# Fitting an antibody Fv to a bacterial BRCT domain-containing protein

An acidic loop with hydrophobic side chains beside it sets an awkward chemical problem: a binder has to replace the water around the carboxylates while also covering the greasy surface. That was the situation at this site on a bacterial BRCT domain-containing protein.

Target sequence: MKDSYLVSDIFDNLSFVFTGSLEKLKRNDAKNIVELNGGRVSSSVSKNTSFLVAGSSAGSKLKKAQELGVKVITEFDFLKMIENE

Starting Fv: VH: DVQLVESGGGLVQPGGSRKLSCAASGFTFDDHSMHWVRQAPEMGLEWVAYISSSGSYTYYGDTVKGRFTISRDNPKNTLFLQMTSLRSEDTAMYYCARIGNTPTTPITAFAYWGQGTSVTVSS VL: NIMLTQSPSSLAVSAGERVTMSCKSTQSLLYKFNNKNLLAWYQQKPGQSPKLLIYWASTRDSGVPDRFTGSGSGTDFTLTINSVQPEDLAVYYCHQKLSLSTFGGGTKLEIK

Predicted complex (target, then binder):
Amino acid sequence: MKDSYLVSDIFDNLSFVFTGSLEKLKRNDAKNIVELNGGRVSSSVSKNTSFLVAGSSAGSKLKKAQELGVKVITEFDFLKMIENE
Amino acid sequence: DVQLVESGGGLVQPGGSRKLSCAASGFTFDDHSMHWVRQAPEMGLEWVAYISSSGSYTYYGDTVKGRFTISRDNPKNTLFLQMTSLRSEDTAMYYCARIGNTPTTPITAFAYWGQGTSVTVSS
Amino acid sequence: NIMLTQSPSSLAVSAGERVTMSCKSTQSLLYKFNNKNLLAWYQQKPGQSPKLLIYWASTRDSGVPDRFTGSGSGTDFTLTINSVQPEDLAVYYCHQKLSLSTFGGGTKLEIK
């Protein structure tokens, strides 16, 4: 897993919230990847949240992100942020 | 105003040890990863080490791996570089650096540099 | 590891001339999520710390004169100074942060 993903500080000063079920990543692995690249993971959405990563069955966090203007991305988009190509 | 101020340099004998400090101000220190970059006299820039914002992840350039340890004290807004087994080729100006990322813009480049602290390894 | 090769290693020009210098990477620096090449250029004047000039290959940092232009993509990048000024005497470094951090060897610019 680690060898397939970027190791950089590309997420420096960025915060992520994950919601719903992820298809490819376990939640703890997604958190570790964010932190490995300098970012933070929170349990709740705020106006300071950089990205909400919405999986299947995303609930009230998705609506809150939309109301606050927080950028919403899919797990596929998140994987594109971290893939080593 | 972001400020980075290095200290702790000086003369040291081959095989010796030295710990550098970088005092940070003007930003929320524990929101940011930090780096050390060095420059030998009349030479180019060489990236030395990285530490994540929490301090949980570190990476090193090949030339210093196993000899240098990057660390941070987030409550004190201070970055460190512990150097051991020093060699003449470690003689350099040592800079701490921070990338220019904001919560909305991933600049991903060193926008902030200290003035540097000089380490000379000589008998 | 991503390696960067800069050329030429040094050059000398007269004030007012146009200068180009090259940075080549062993791997693409394109960050596909935002389509930005994670390549930066720094200026280091004698006795000073490096100063960020260009990030994302072609975006000037705040306060950088418009005579400095970054271009290129993927593996091949260029820094151009359209009309060199005496104060542009410096070493110029390219730098990647797609994976860890790597600097090029630098290009020294002298004014005749």
């Amino acid at each position: 897993m680690k060898d397939s993903y970027l190791v950089s500080d590309i997420f420096d000063n960025l915060s992520f919230v994950f919601t719903g079920s992820l298809e490819k990543l376990k939640r703890n692995d997604a958190k570790n990847i964010v932190e490995l690249n300098g970012g933070r993971v929170s349990s709740s959405v705020s106006k300071n949240t950089s990205f909400l990563v919405a999986g299947s069955s995303a609930g009230s966090k998705l609506k809150k992100a939309q109301e606050l203007g927080v950028k919403v991305i899919t797990e596929f988009d998140f994987l594109k942020m971290i893939e080593n190509e | 105003d972001v400020q980075l101020v290095e200290s702790g340099g000086g003369l040291v004998q081959p095989g010796g040890s030295r710990k550098l400090s970088c005092a940070a101000s003007g930003f929320t220190f524990d929101d940011h990863s930090m780096h050390w970059v060095r420059q030998a006299p009349e030479m180019g820039l060489e990236w030395v080490a990285y530490i994540s914002s929490s301090g949980s992840y570190t990476y090193y350039g090949d030339t210093v791996k196993g000899r240098f340890t990057i660390s941070r004290d987030n409550p004190k807004n201070t970055l460190f570089l512990q150097m051991t087994s020093l060699r003449s080729e470690d003689t350099a100006m040592y800079y701490c650096a921070r990338i220019g990322n904001t919560p909305t813009t991933p600049i991903t480049a060193f926008a902030y540099w200290g003035q540097g602290t000089s380490v000379t390894v000589s008998s | 590891n991503i390696m960067l090769t800069q050329s030429p290693s040094s050059l000398a020009v007269s004030a007012g001339e146009r200068v180009t210098m090259s940075c080549k990477s062993t791997q693409s620096l394109l960050y596909k999520f935002n389509n930005k090449n994670l390549l930066a250029w720094y200026q280091q004047k004698p006795g000073q710390s490096p100063k960020l000039l260009i990030y994302w290959a072609s975006t000037r940092d705040s306060g950088v004169p418009d005579r400095f232009t970054g271009s290129g993509s993927g593996t091949d990048f260029t820094l151009t100074i359209n009309s060199v000024q005496p104060e542009d005497l410096a070493v110029y470094y390219c730098h990647q942060k797609l994976s860890l951090s790597t600097f090029g060897g630098g290009t020294k610019l002298e004014i005749k």

Nothing here was measured: the structures were computed, and each binding outcome is a prediction from the modelled interface. Numbering is sequential along each chain. Binder residues are marked heavy or light, and all others belong to the target.

## Step 1: heavy D31E, heavy I99F, light L100E

Carrying these changes, the binder was predicted to bind far worse than the starting design. Heavy D31 had formed a salt bridge with R40, heavy I99 had rested against D9 and D12, and light L100 had made a backbone hydrogen bond with V7. The variant could not be placed reliably, leaving the cause unresolved.

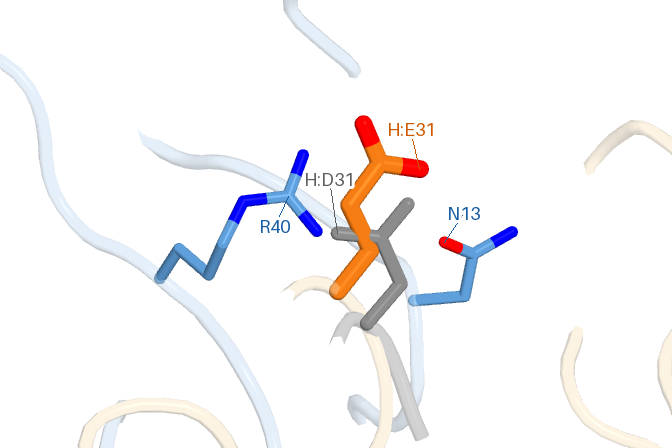
Heavy D31E near N13 and R40, with the old side chain in gray, the new one in orange and target residues in blue. These views use one predicted model apiece and draw its polar contacts as dashes; the text goes by what most predictions agree on, which may be fewer bonds.

## Step 2: light Y31G, light K32L, light L98I

This trio came out as strongly affinity-reducing in the prediction. Light Y31 had covered L6, I10 and M81, light K32 had paired with E85, and light L98 had touched L6. Losing the tyrosine ring was a plausible cause, but the variant's position was too uncertain to tell.

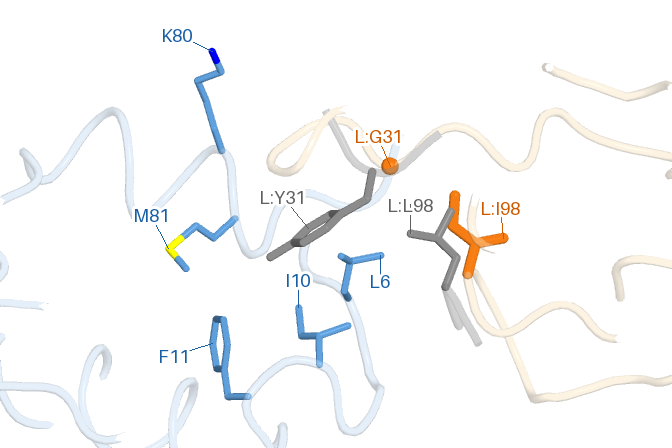
Light Y31G and light L98I laid onto the earlier pose, near L6, I10 and M81.

## Step 3: heavy I99R

Heavy I99R gave a large predicted affinity loss. Arginine formed a salt bridge with D9, as charge would suggest, but gave up isoleucine's contact with D12. Heavy H32 also lost D12, and heavy D31 lost its backbone bond to N13. The long side chain probably crowded the acidic loop, costing more than the ion pair returned.

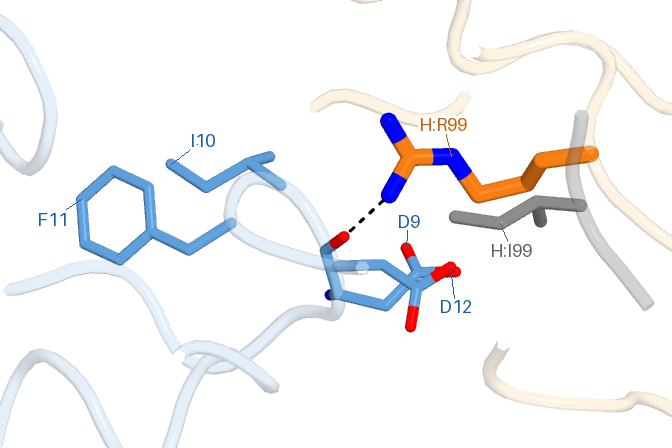
Heavy I99R beside D9, I10, F11 and D12.

## Step 4: light Y31L

With light Y31L, predicted binding weakened. Leucine only grazed L6, I10 and M81 and could not replace tyrosine's hydrogen bond to the M81 backbone. Hydrophobicity alone was evidently not enough, and the ring's reach, its hydroxyl or both seemed to matter.

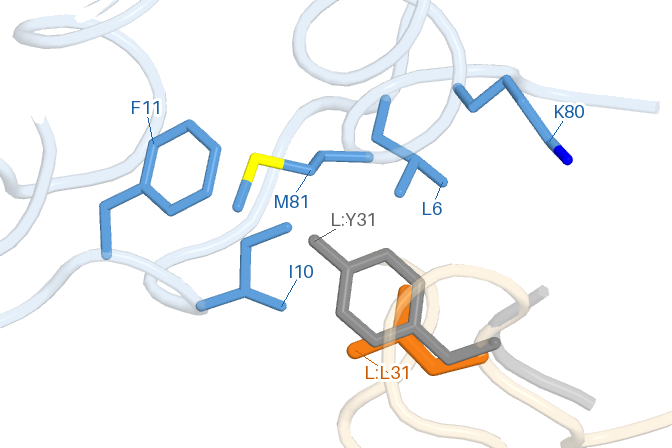
Light Y31L facing L6, I10 and M81.

## Step 5: heavy G100Q, heavy T104D, light K32S

Carrying these changes, the binder was expected to bind about like the running best, still the starting design. Light S32 traded the E85 salt bridge for a backbone hydrogen bond with N84. Heavy position 100 stayed out of contact, and heavy D104 merely brushed L14 and F51. The salt bridge looked dispensable, though compensation was possible.

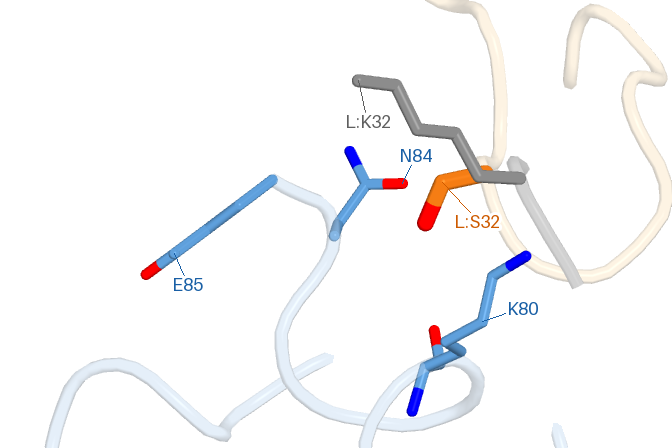
Light K32S near K80, N84 and E85.

## Step 6: heavy S53R, heavy P103T, light Y31F

The prediction marked this set as affinity-reducing. Heavy R53 reached the G38 and G39 backbone but put a positive charge beside R40. Heavy T103 lost proline's contact with N13. Light F31 kept the hydrophobic packing but had no hydroxyl for the M81 backbone. Charge repulsion and the missing hydrogen bond were both reasonable suspects.

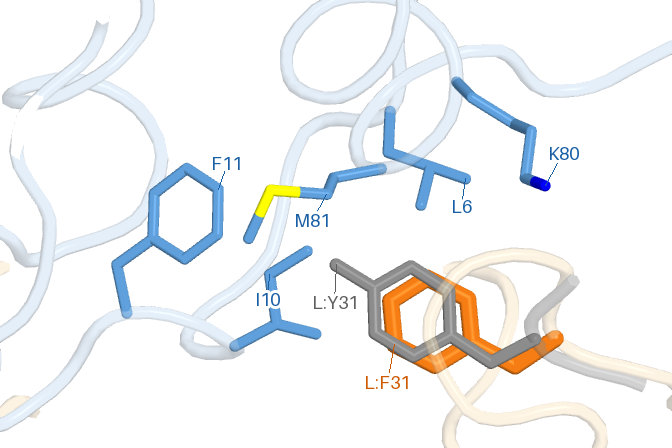
Light Y31F against L6, I10 and M81.

## Step 7: heavy S52T, heavy S53W, heavy T104D

This variant gave a predicted affinity gain and became the running best, with all three changes carried forward. Where serine had only skimmed G38, heavy W53 lay against R40 and hydrogen-bonded to the G39 backbone. An indole suits an arginine neighbour because it offers a broad face without repelling the charge.

Heavy T52 lightly touched E35, L36 and G38, heavy D104 made no lasting contact, and heavy Y59 gained a bond to the L36 backbone. Tryptophan was the likeliest contributor, though it was not tested alone.

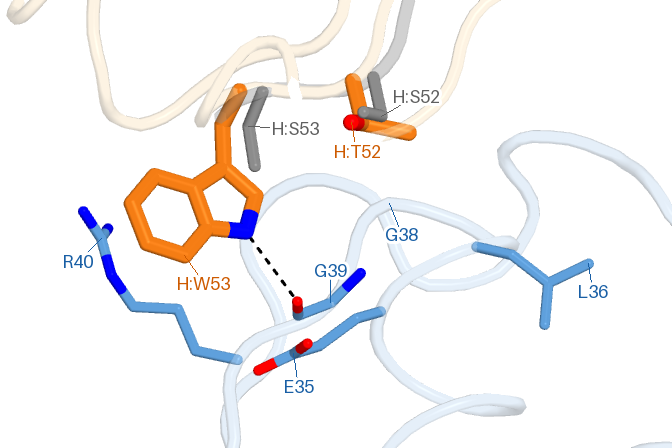
Heavy S53W and heavy S52T near E35, L36, G38, G39 and R40.

## Step 8: light K32S

With light K32S, predicted binding held steady. In the running best, the lysine touched E85 without forming a salt bridge, and serine replaced that contact with a hydrogen bond to the K80 backbone. As step 5 had suggested, positive charge seemed optional here. The change was not kept.

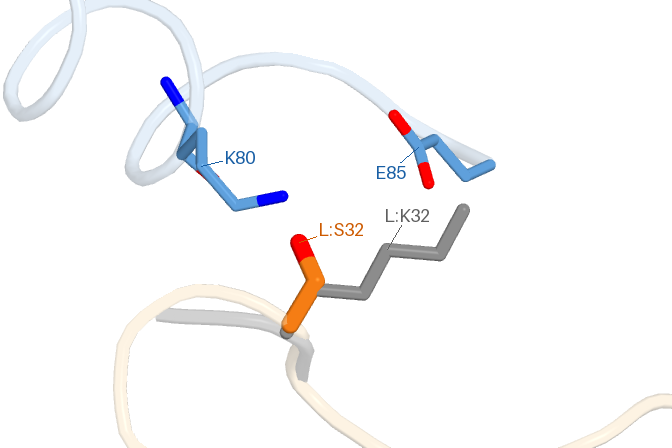
Light K32S near K80 and E85.

## Step 9: heavy H32S, heavy S33Y, heavy I99K

Carrying these changes, the binder was predicted to bind far worse than the running best. Heavy S32 largely lost histidine's hold on D12 and N13. Heavy Y33 spread across D9, D12, N37 and G38 but lost serine's side-chain bond to D12. Heavy K99 reached the D9 backbone without forming a salt bridge. Added bulk at the acidic loop may have outweighed the new contacts.

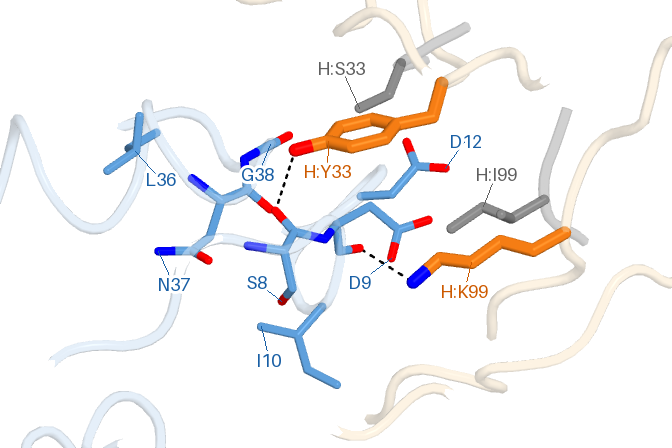
Heavy S33Y and heavy I99K around D9, D12, N37 and G38.

## Step 10: heavy T52S, heavy W53Q, heavy I99L

These changes were computed to be affinity-reducing. Heavy Q53 hydrogen-bonded to R40 and the G38 backbone but gave up tryptophan's packing. Heavy S52 touched less than threonine had, and heavy Y59 lost its bond to L36. Since heavy L99 kept isoleucine's partners, suspicion fell mainly on the two CDR-H2 changes.

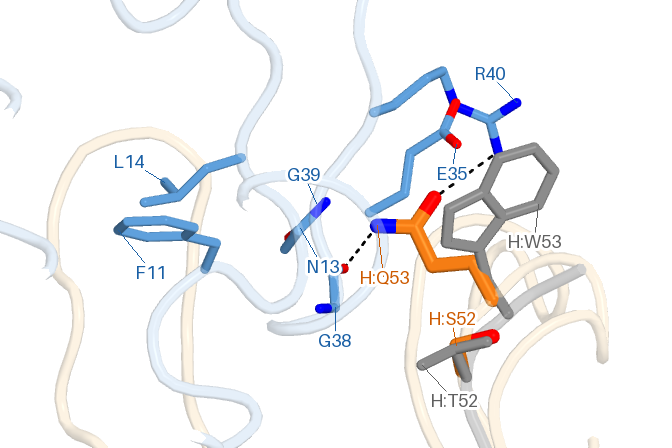
Heavy W53Q and heavy T52S near E35, G38, G39 and R40.

## Step 11: light Y31S, light L98F, light L100P

This combination gave a large predicted affinity loss. Light S31 no longer reached L6, I10 or M81. Light F98 brushed E85 instead of L6 and S8, light P100 lost a faint contact with V7 and S8, and light K97 lost its backbone bond to S8. Removing the tyrosine probably hurt, and proline may also have distorted CDR-L3.

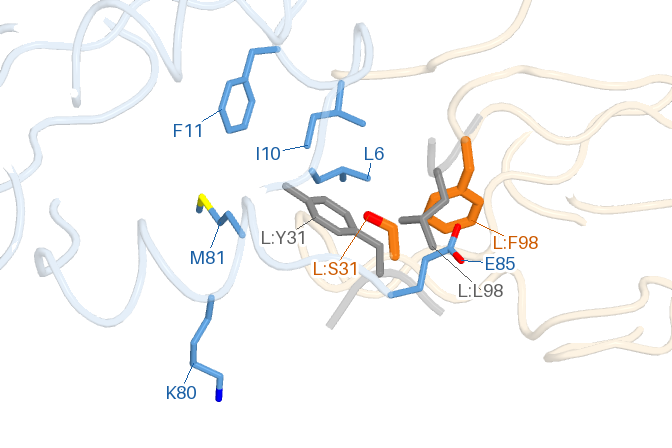
Light Y31S and light L98F near L6, I10, M81 and E85.

## Step 12: heavy P106M

With heavy P106M, predicted binding improved, and this variant became the running best. Proline had made no consistent contact, whereas methionine packed against I10, F11, L14 and M81. Its long, flexible, nonpolar side chain apparently filled a hydrophobic patch that the compact ring had left uncovered. This time the credit belonged to a single change.

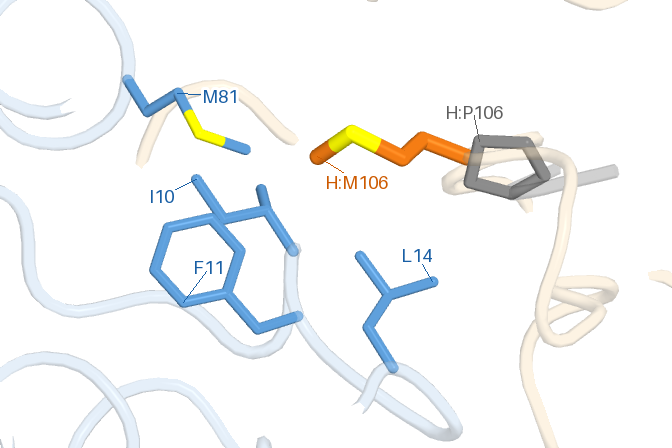
Heavy P106M against I10, F11, L14 and M81.

## Step 13: heavy P103T

Carrying heavy P103T, the binder was expected to bind like the running best. Threonine lost the packing on N13 but preserved the backbone hydrogen bond with S50, suggesting that the side chain mattered little. That also made it a weaker suspect for step 6. Proline stayed.

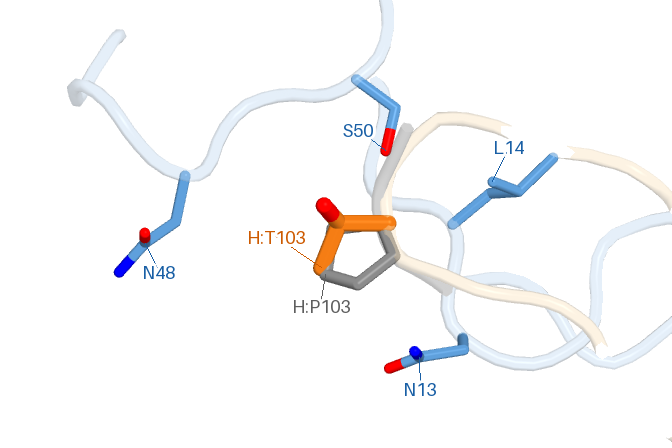
Heavy P103T near N13, L14, N48 and S50.

## Step 14: heavy I99G, light N35Q, light S99Y

The prediction marked this set as affinity-enhancing, and all three changes entered the running best. Light Y99 packed on L6, while light L98 took over the backbone bond to S8 from the old serine. Light position 35 stayed out of contact.

Heavy G99 gave up most of isoleucine's contact with D9 and D12, and heavy H32 and heavy S33 lost side-chain bonds to D12, although heavy S33 now packed against it. Extra room for the acidic loop, new cover for L6, or both could have explained the gain.

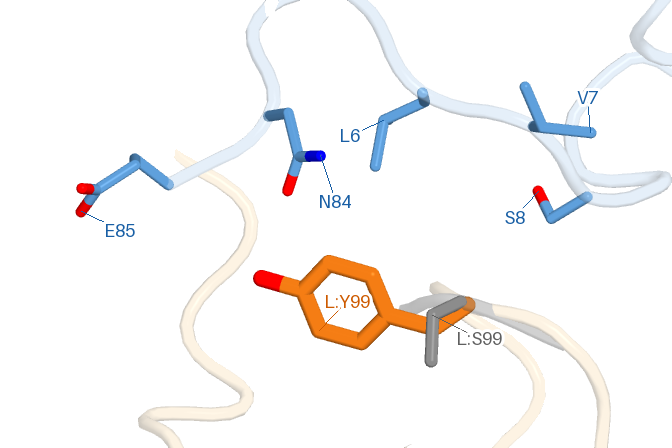
Light S99Y near L6, V7 and S8.

## Step 15: heavy S33H, heavy T102H, light Y31H

These histidines gave a large predicted affinity loss. Heavy S33 had sat against D12, heavy T102 had grazed N13 and L14, and light Y31 had held I10 and M81. No dependable pose emerged, so the cause stayed open, although enlarging heavy S33 and replacing light Y31 had both featured in earlier losses.

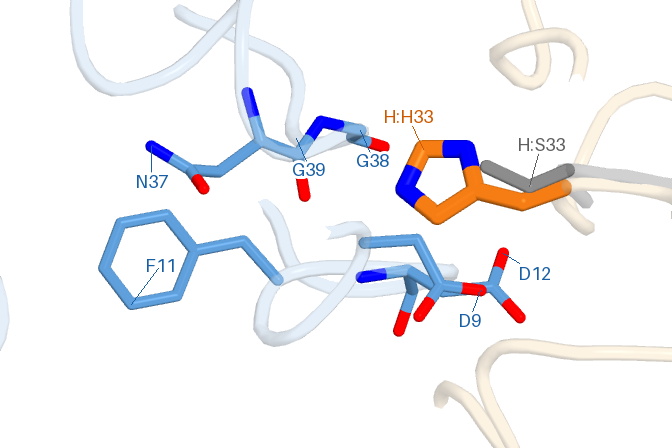
Heavy S33H laid onto the earlier pose, near D9, D12 and G38.

## Step 16: heavy D31S, heavy Y59R, light L100V

With these changes, predicted binding held steady, and none was kept. Heavy S31 exchanged the R40 salt bridge for a backbone bond with N13. Heavy R59 stayed against V7 and bonded to its backbone instead of that of L36. Light V100 lost its slight touch on V7 and S8. The trades appeared to balance.

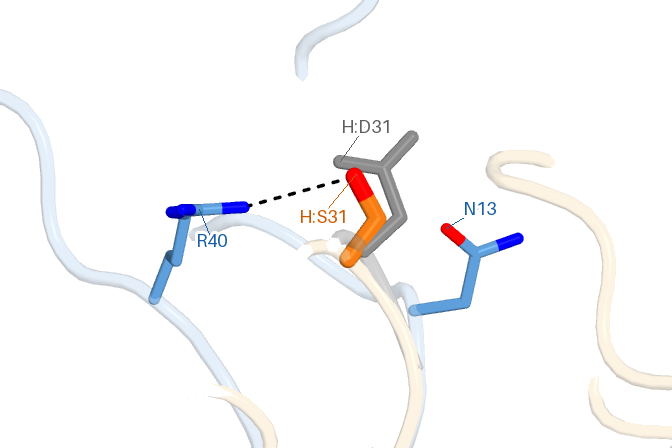
Heavy D31S near N13 and R40.

## The final design

The best design overall came from step 14 and was predicted to bind far better than the start, with a confidently modelled interface. It carried heavy S52T, S53W, I99G, T104D and P106M, plus light N35Q and S99Y.

Final Fv: VH: DVQLVESGGGLVQPGGSRKLSCAASGFTFDDHSMHWVRQAPEMGLEWVAYITWSGSYTYYGDTVKGRFTISRDNPKNTLFLQMTSLRSEDTAMYYCARGGNTPDTMITAFAYWGQGTSVTVSS VL: NIMLTQSPSSLAVSAGERVTMSCKSTQSLLYKFNQKNLLAWYQQKPGQSPKLLIYWASTRDSGVPDRFTGSGSGTDFTLTINSVQPEDLAVYYCHQKLYLSTFGGGTKLEIK

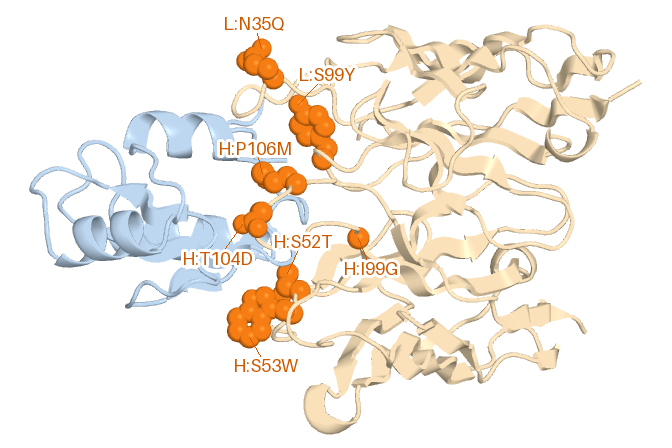
The final complex, with the target in pale blue, the binder in pale orange and side chains that differ from the start as orange spheres.

## What this target wanted from a binder

The predictions favored covering the hydrophobic surface. The clearest evidence was for methionine at heavy 106, against I10, F11, L14 and M81, and tyrosine at light 31, which combined packing with a bond to the M81 backbone. Every variant replacing that tyrosine fared worse. Tryptophan at heavy 53 against R40 and tyrosine at light 99 against L6 were also favored, though only alongside other changes.

At the acidic loop, the predictions favored room and well-placed polar partners: heavy H35, heavy Y50 and light K97 at D9, and a small heavy S33 with heavy N101 at D12. They argued against arginine at heavy 99 and, less directly, against other large residues at heavy 33 or 99 and a positive charge beside R40. The salt bridges from light K32 and heavy D31 appeared replaceable, so shape and backbone hydrogen bonding were better guides here than simply pairing opposite charges.